# Fitting a nanobody to a PAAR repeat protein

A surface rich in glycine, alanine, cysteine and proline offers few large side chains to grip. A binder must fit small nonpolar patches and exposed backbone while accommodating the charged residues around them. That was the problem posed to a nanobody (VHH) by this site on a PAAR repeat-containing protein from Massilia.

Target sequence: MRRHHITLGARTTADGVVTSASSAMSIDGARIALEGDEVSCHGCGATGAIVCTGPRTPERHDGRLVALENDLCACNCATPPRLLPIQRVRYQTVAQDAA

Starting nanobody: EVQLLESGGGEVQPGGSLRLSCAASGFTLSGHLNSWYRQAPGKQREWVSTIFPSGITAYAESVKGRFTISRDNAKNTLYLQMSSLRAEDTAVYYCAAADPDLFDYTYSWAQLLKYWGQGTLVTVKP

In silico complex, binder last:
Amino acid sequence: MRRHHITLGARTTADGVVTSASSAMSIDGARIALEGDEVSCHGCGATGAIVCTGPRTPERHDGRLVALENDLCACNCATPPRLLPIQRVRYQTVAQDAA
Amino acid sequence: EVQLLESGGGEVQPGGSLRLSCAASGFTLSGHLNSWYRQAPGKQREWVSTIFPSGITAYAESVKGRFTISRDNAKNTLYLQMSSLRAEDTAVYYCAAADPDLFDYTYSWAQLLKYWGQGTLVTVKP
């Protein structure tokens, strides 16, 4: 399955916005976000951080995992928001859960 | 038999410092995602900081630059060094741990943050 890279300005399932992207890499002028990058979460009205979860190729920038589609926002929401990509050019193809 | 035990709370003047500790037993902190949360009277519990298994740290904007999360793997203990404390930092502080091996099957906070301490009170005087 495909997990698209998350960039600055990407949204969440709780109407949040990725507000920092600490990598030096860009896709179409938007920097790729990393583990721990900031999310402004409008669902709970607080700032949160990207939590990387689920199957991936462990691509890292400065020791931090690159953020992918459906990574989580650690914030004040009761159910963690998931990150939604705004670009479809770059992605990882990850293995399905198989043992 | 899994336990998280917070300590180090107390009263402090504005601008003061405290160091909170969270001792873990029954599991190894370094293999988990470790977080601090806080809850002020009459408010929702809010996220404060996370240290990842990789050692990377993240902070809520309200505490960034003032609080430092760290972990001592040899003592199996999580810390929160708080400085430049303000009245709005008054809250009960909780440590929590998430088992990353369960992330593939669960995405709710109740399932991710399976282990919680009982809390330690921090009061910043006006």

All structures and binding outcomes here were predicted by computation, and none was measured experimentally. Numbering is sequential along each chain and follows no antibody scheme. Each mutant was compared with the parent, meaning the best design up to that point.

## Y107->I and S108->R

Our calculations indicated that Y107->I with S108->R was neutral toward complex formation. In the binder's CDR3, Y107 had rested against target T53 and L72, whereas isoleucine only grazed target T79 and P80. Serine 108 had skimmed target P80, and arginine made similarly faint contact with A78, T79 and P80. The starting design remained the parent.

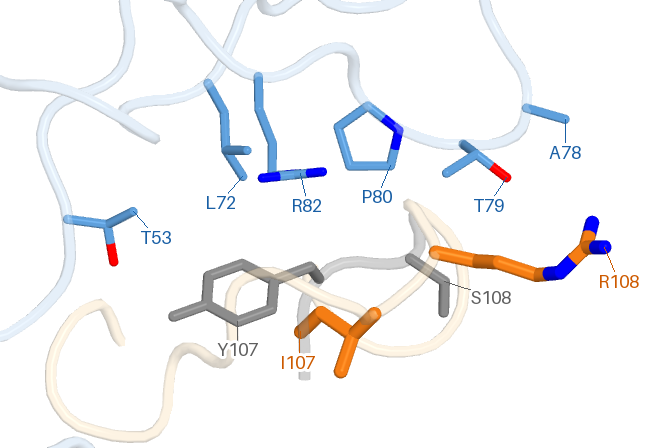
Y107->I and S108->R near target T53, L72, T79 and P80, with old side chains gray, new ones orange and target residues blue. Here and below, any dashes link polar atoms that lie close in one sampled model; the text counts only contacts that most of the models share.

## I56->T

I56->T made predicted binding stronger. Both side chains at this CDR2 position lay against target R64, and the smaller, polar threonine may have suited that charged neighbor better. In CDR3, L102 gained a backbone hydrogen bond with target G54 and W109 met target C73, while F103 left target T53. This mutant became the parent.

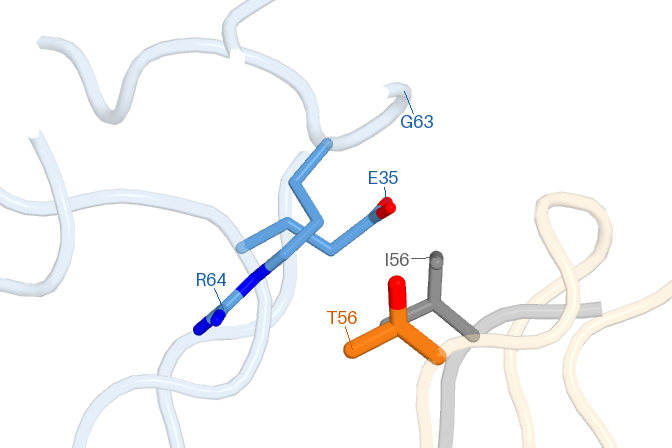
I56->T beside target E35, G63 and R64.

## P53->T

With P53->T, modelled binding stayed level. Neither proline nor threonine at this CDR2 position kept a lasting contact with the target, which probably explains the tolerance. Proline was retained.

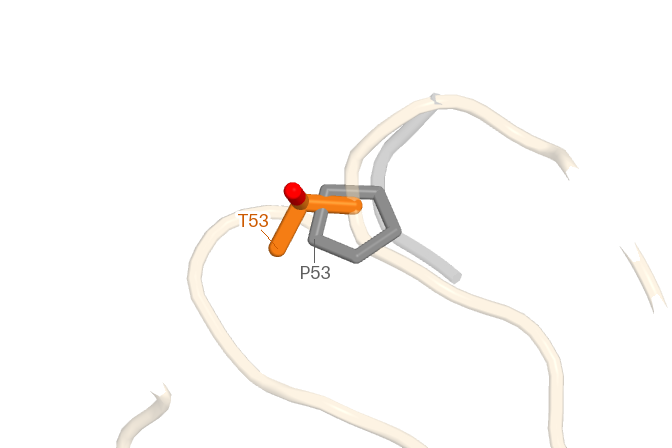
P53->T, with no target residue close enough to be drawn.

## S108->N

Carrying S108->N, the binder formed an interaction predicted to match the parent's. Asparagine, like serine, only brushed target A78, T79 and P80. Binder L102 lost its bond to target G54 and binder Y105 left target N70, at no evident cost. The parent was unchanged.

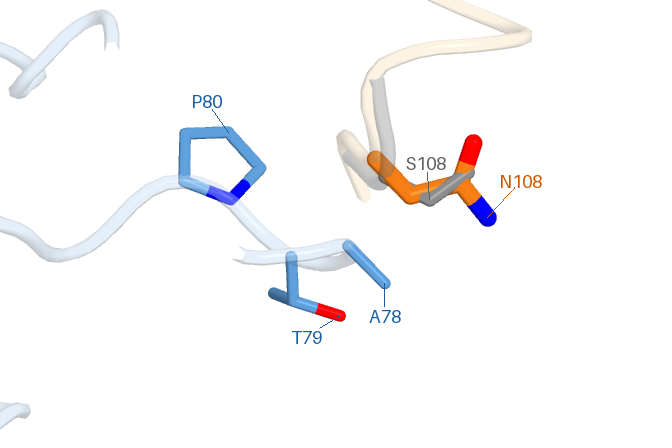
S108->N beside target A78, T79 and P80.

## S108->T

The S108->T mutant showed parity in predicted affinity. Threonine kept the hydroxyl and added a methyl group, but its contact with target A78, T79 and P80 remained glancing. It was not adopted.

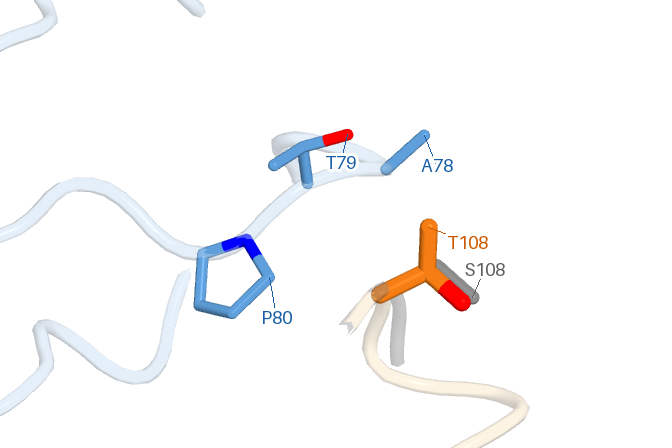
S108->T beside target A78, T79 and P80.

## Y107->F

By our calculations, Y107->F neither favored nor disfavored the complex. In this parent, binder Y107 merely skimmed target T79 and P80. Phenylalanine did the same, suggesting that the hydroxyl contributed little in this pose. Binder L102 lost its bond to target G54, and the substitution was set aside.

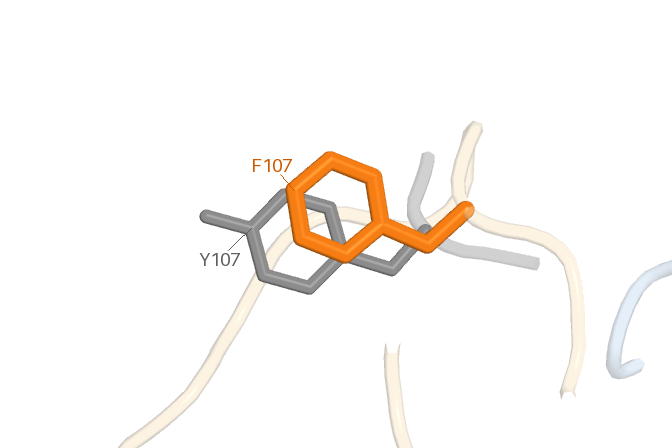
Y107->F, with no target residue near enough to appear.

## F52->K

F52->K made predicted binding far weaker. The CDR2 phenylalanine had lain across target E35, G36 and V51, but the lysine mutant could not be placed reliably. Although target E35 was a potential charge partner, partly burying a charge beside glycine and valine may have cost more than pairing could repay. The parent stood.

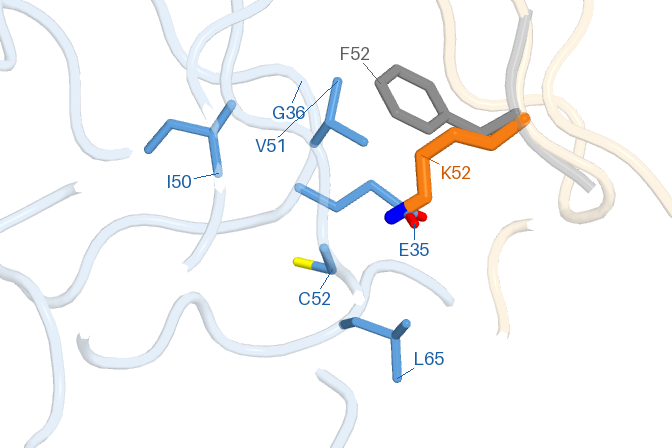
F52->K laid onto the parent's pose, near target E35, G36, I50 and V51.

## W109->G

Given W109->G, computed binding held roughly steady. This CDR3 tryptophan had covered target C73, A74, A78 and P80 and hydrogen-bonded to the backbone of C77 and A78. Glycine kept no lasting contact, and the binder's links to target G54 and N70 also went. Binder L112 settled onto target V51 and A74, perhaps compensating, though the contacts do not fully explain the tolerance. Tryptophan stayed.

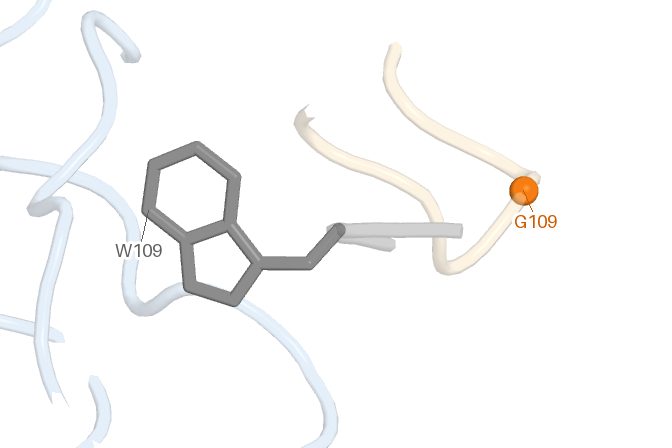
W109->G with the parent laid onto the new pose and no target residue close enough to be drawn.

## L112->I

With L112->I, the predicted interaction was about as strong as the parent's. Leucine in CDR3 had touched target L72 and P80, while isoleucine reached only P80, and the bond from binder L102 to target G54 lapsed. A similar hydrophobic side chain apparently sufficed, but it was not carried forward.

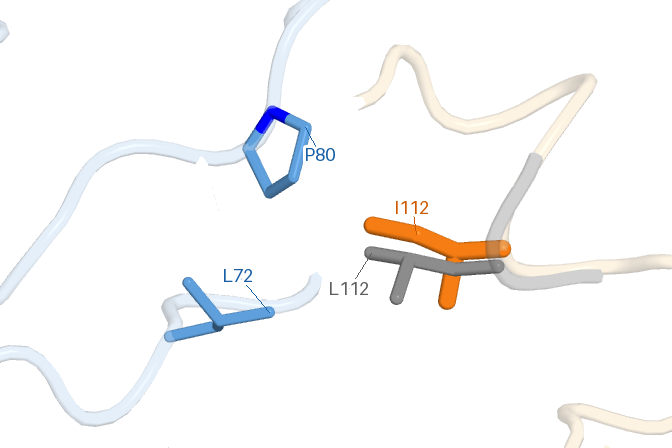
L112->I beside target L72 and P80.

## F52->S

The F52->S mutant had about the parent's predicted affinity. Serine gave up the ring's packing against target E35, G36 and V51 but hydrogen-bonded to E35, as binder T56 now did too. These polar contacts may have offset the loss. Binder W109 traded target C73 for L72, and binder L102 released target G54. The parent was kept.

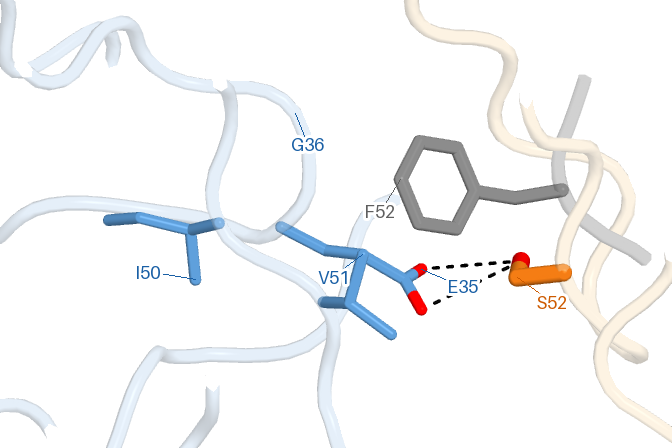
F52->S beside target E35, G36, I50 and V51.

## A58->Y

Our calculations indicated that A58->Y strongly disfavored complex formation. The CDR2 alanine had lightly touched target G36 and A49, and the tyrosine mutant yielded no trustworthy pose. Light contact need not mean spare room, and the ring was probably too large for the gap. Alanine was retained.

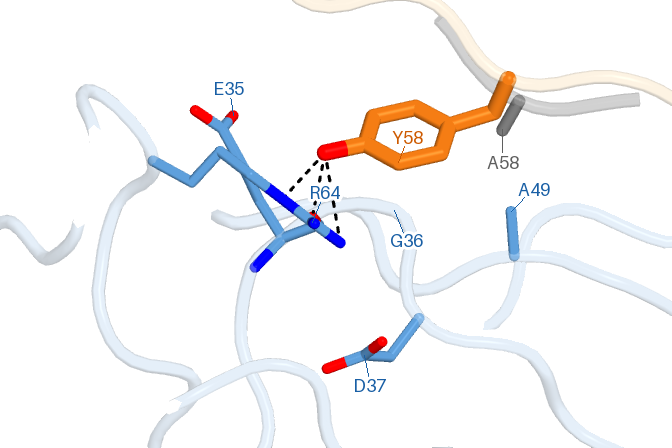
A58->Y near target E35, G36, D37, A49 and R64.

## F52->R

F52->R made modelled binding much weaker. With arginine replacing the ring that had covered target E35, G36 and V51, no dependable arrangement emerged. Since serine was tolerated and lysine was not, the likely problem was a long, positively charged side chain rather than the missing ring. The substitution was dropped.

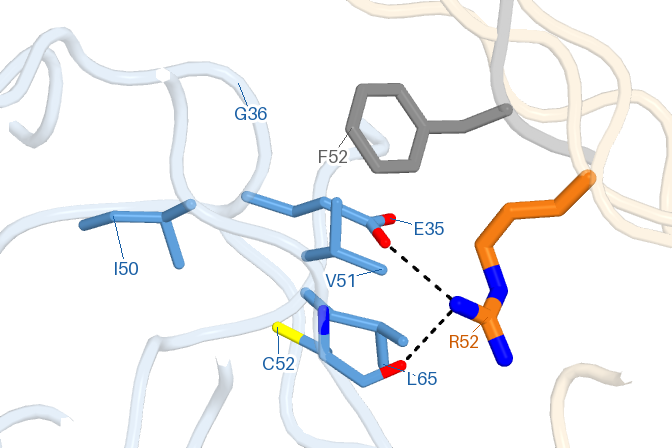
F52->R near target E35, G36, I50 and V51.

## W109->D

With W109->D, predicted binding dropped sharply. Tryptophan had lain along the target from C73 to P80, whereas the aspartate mutant could not be positioned with confidence. Glycine had been tolerated here, so the penalty plausibly came from bringing a carboxylate near nonpolar groups and backbone carbonyls. The parent was unchanged.

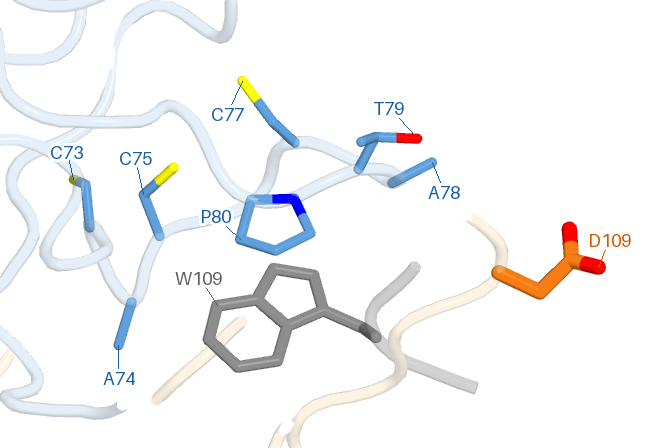
W109->D laid onto the parent's pose, beside target C73, A74, C77, A78 and P80.

## F52->Y and S108->N

Carrying F52->Y and S108->N, the binder formed a stronger predicted interaction than the parent. Tyrosine preserved the ring's contacts with target E35, G36 and V51 and added a hydrogen bond to the backbone of target I50. Asparagine lost serine's faint contact with target A78, T79 and P80.

The pose also shifted: binder F103 met target L65, while binder Y105 left target N70 and binder W109 let go of target C73 and C77. Because S108->N alone had been neutral, tyrosine was the likelier source of the gain, although it was never tested alone. Both substitutions entered the new parent.

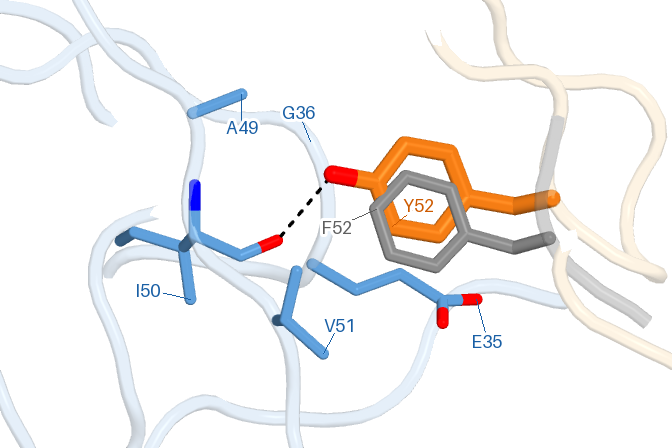
F52->Y beside target E35, G36, A49, I50 and V51.

## F103->T

The F103->T mutant gained predicted affinity. The CDR3 phenylalanine had leaned on target R56 and L65, while threonine only grazed target G54 and P55. Its neighbors did more, however: binder L102 met target T53, and binder Y105 lay against target P55 and hydrogen-bonded to the backbone of A95. Framework W47 lost contact with target A74. Removing the bulky ring may have let the loop settle better as a whole. This mutant became the parent.

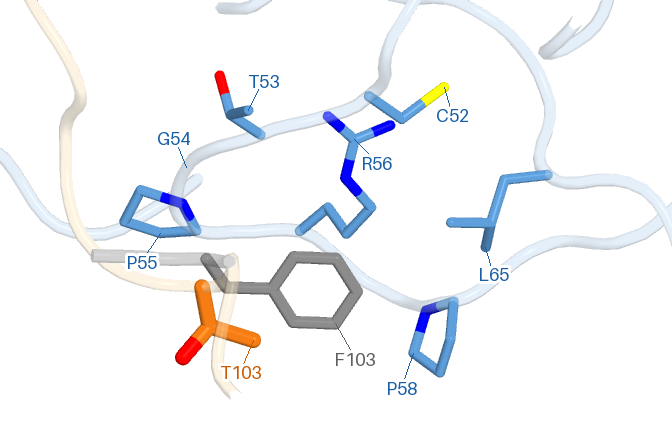
F103->T near target G54, P55, R56 and L65.

## Y107->D and W109->V

Our calculations indicated that Y107->D with W109->V disfavored complex formation. In this parent, binder Y107 had hydrogen-bonded to target D97, whereas aspartate only brushed target R82. Valine kept tryptophan's contacts with target T79 and P80 but lost A74 and the bonds to the backbone of C77 and A78. Binder D104, Y105 and T106 lost links to target G54, A95 and T53, respectively, although binder L112 gained target P80. The cost could not be assigned to either substitution, and neither was kept.

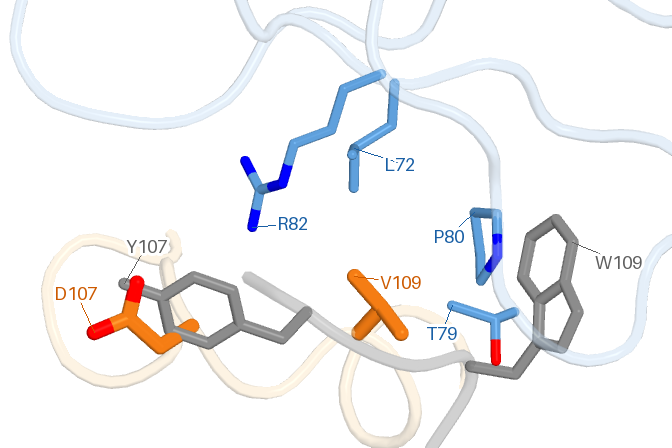
Y107->D and W109->V with the parent laid onto the new pose, near target L72, T79, P80 and R82.

## The design with F52->Y, I56->T, F103->T and S108->N

The best design carried these four substitutions. Its predicted binding was far better than that of the starting nanobody, and its interface was modelled with moderate confidence.

Final sequence: EVQLLESGGGEVQPGGSLRLSCAASGFTLSGHLNSWYRQAPGKQREWVSTIYPSGTTAYAESVKGRFTISRDNAKNTLYLQMSSLRAEDTAVYYCAAADPDLTDYTYNWAQLLKYWGQGTLVTVKP

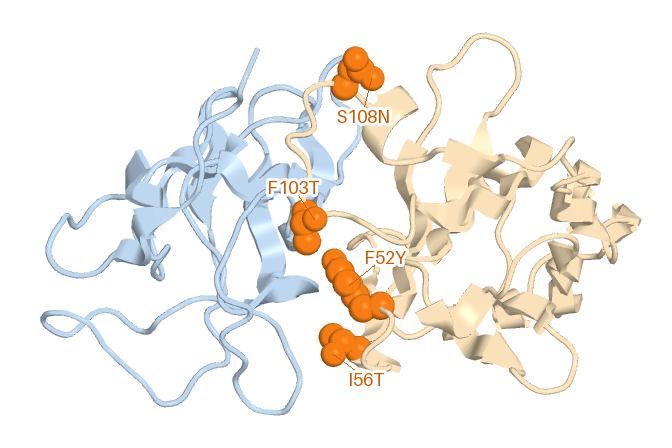
The whole final complex, with the target pale blue, the binder pale orange and side chains that differ from the start as orange spheres.

## What the predictions favored

The modelled interface drew on both framework and loops. Framework W47 covered target T47, G48, A49 and C75, and framework K64 formed a salt bridge with target E38. Binder L33 and L112 met target V51. In CDR3, L102, D104, Y105 and W109 all hydrogen-bonded to target backbone.

In CDR2, the predictions favored an uncharged ring able to donate a hydrogen bond at position 52, a small polar residue at 56 and a very small side chain at 58. In CDR3, they preferred compact threonine to phenylalanine at 103 and tolerated several polar residues at 108. Tryptophan at 109 made broad contact, although glycine matched it in an earlier parent.

The predictions argued against long, positively charged side chains at binder position 52, a bulky ring at 58, aspartate at 109, and aspartate at 107 combined with valine at 109. At the closely fitting positions tested, they favored uncharged side chains that suited the space and left the binder able to reach the target's backbone.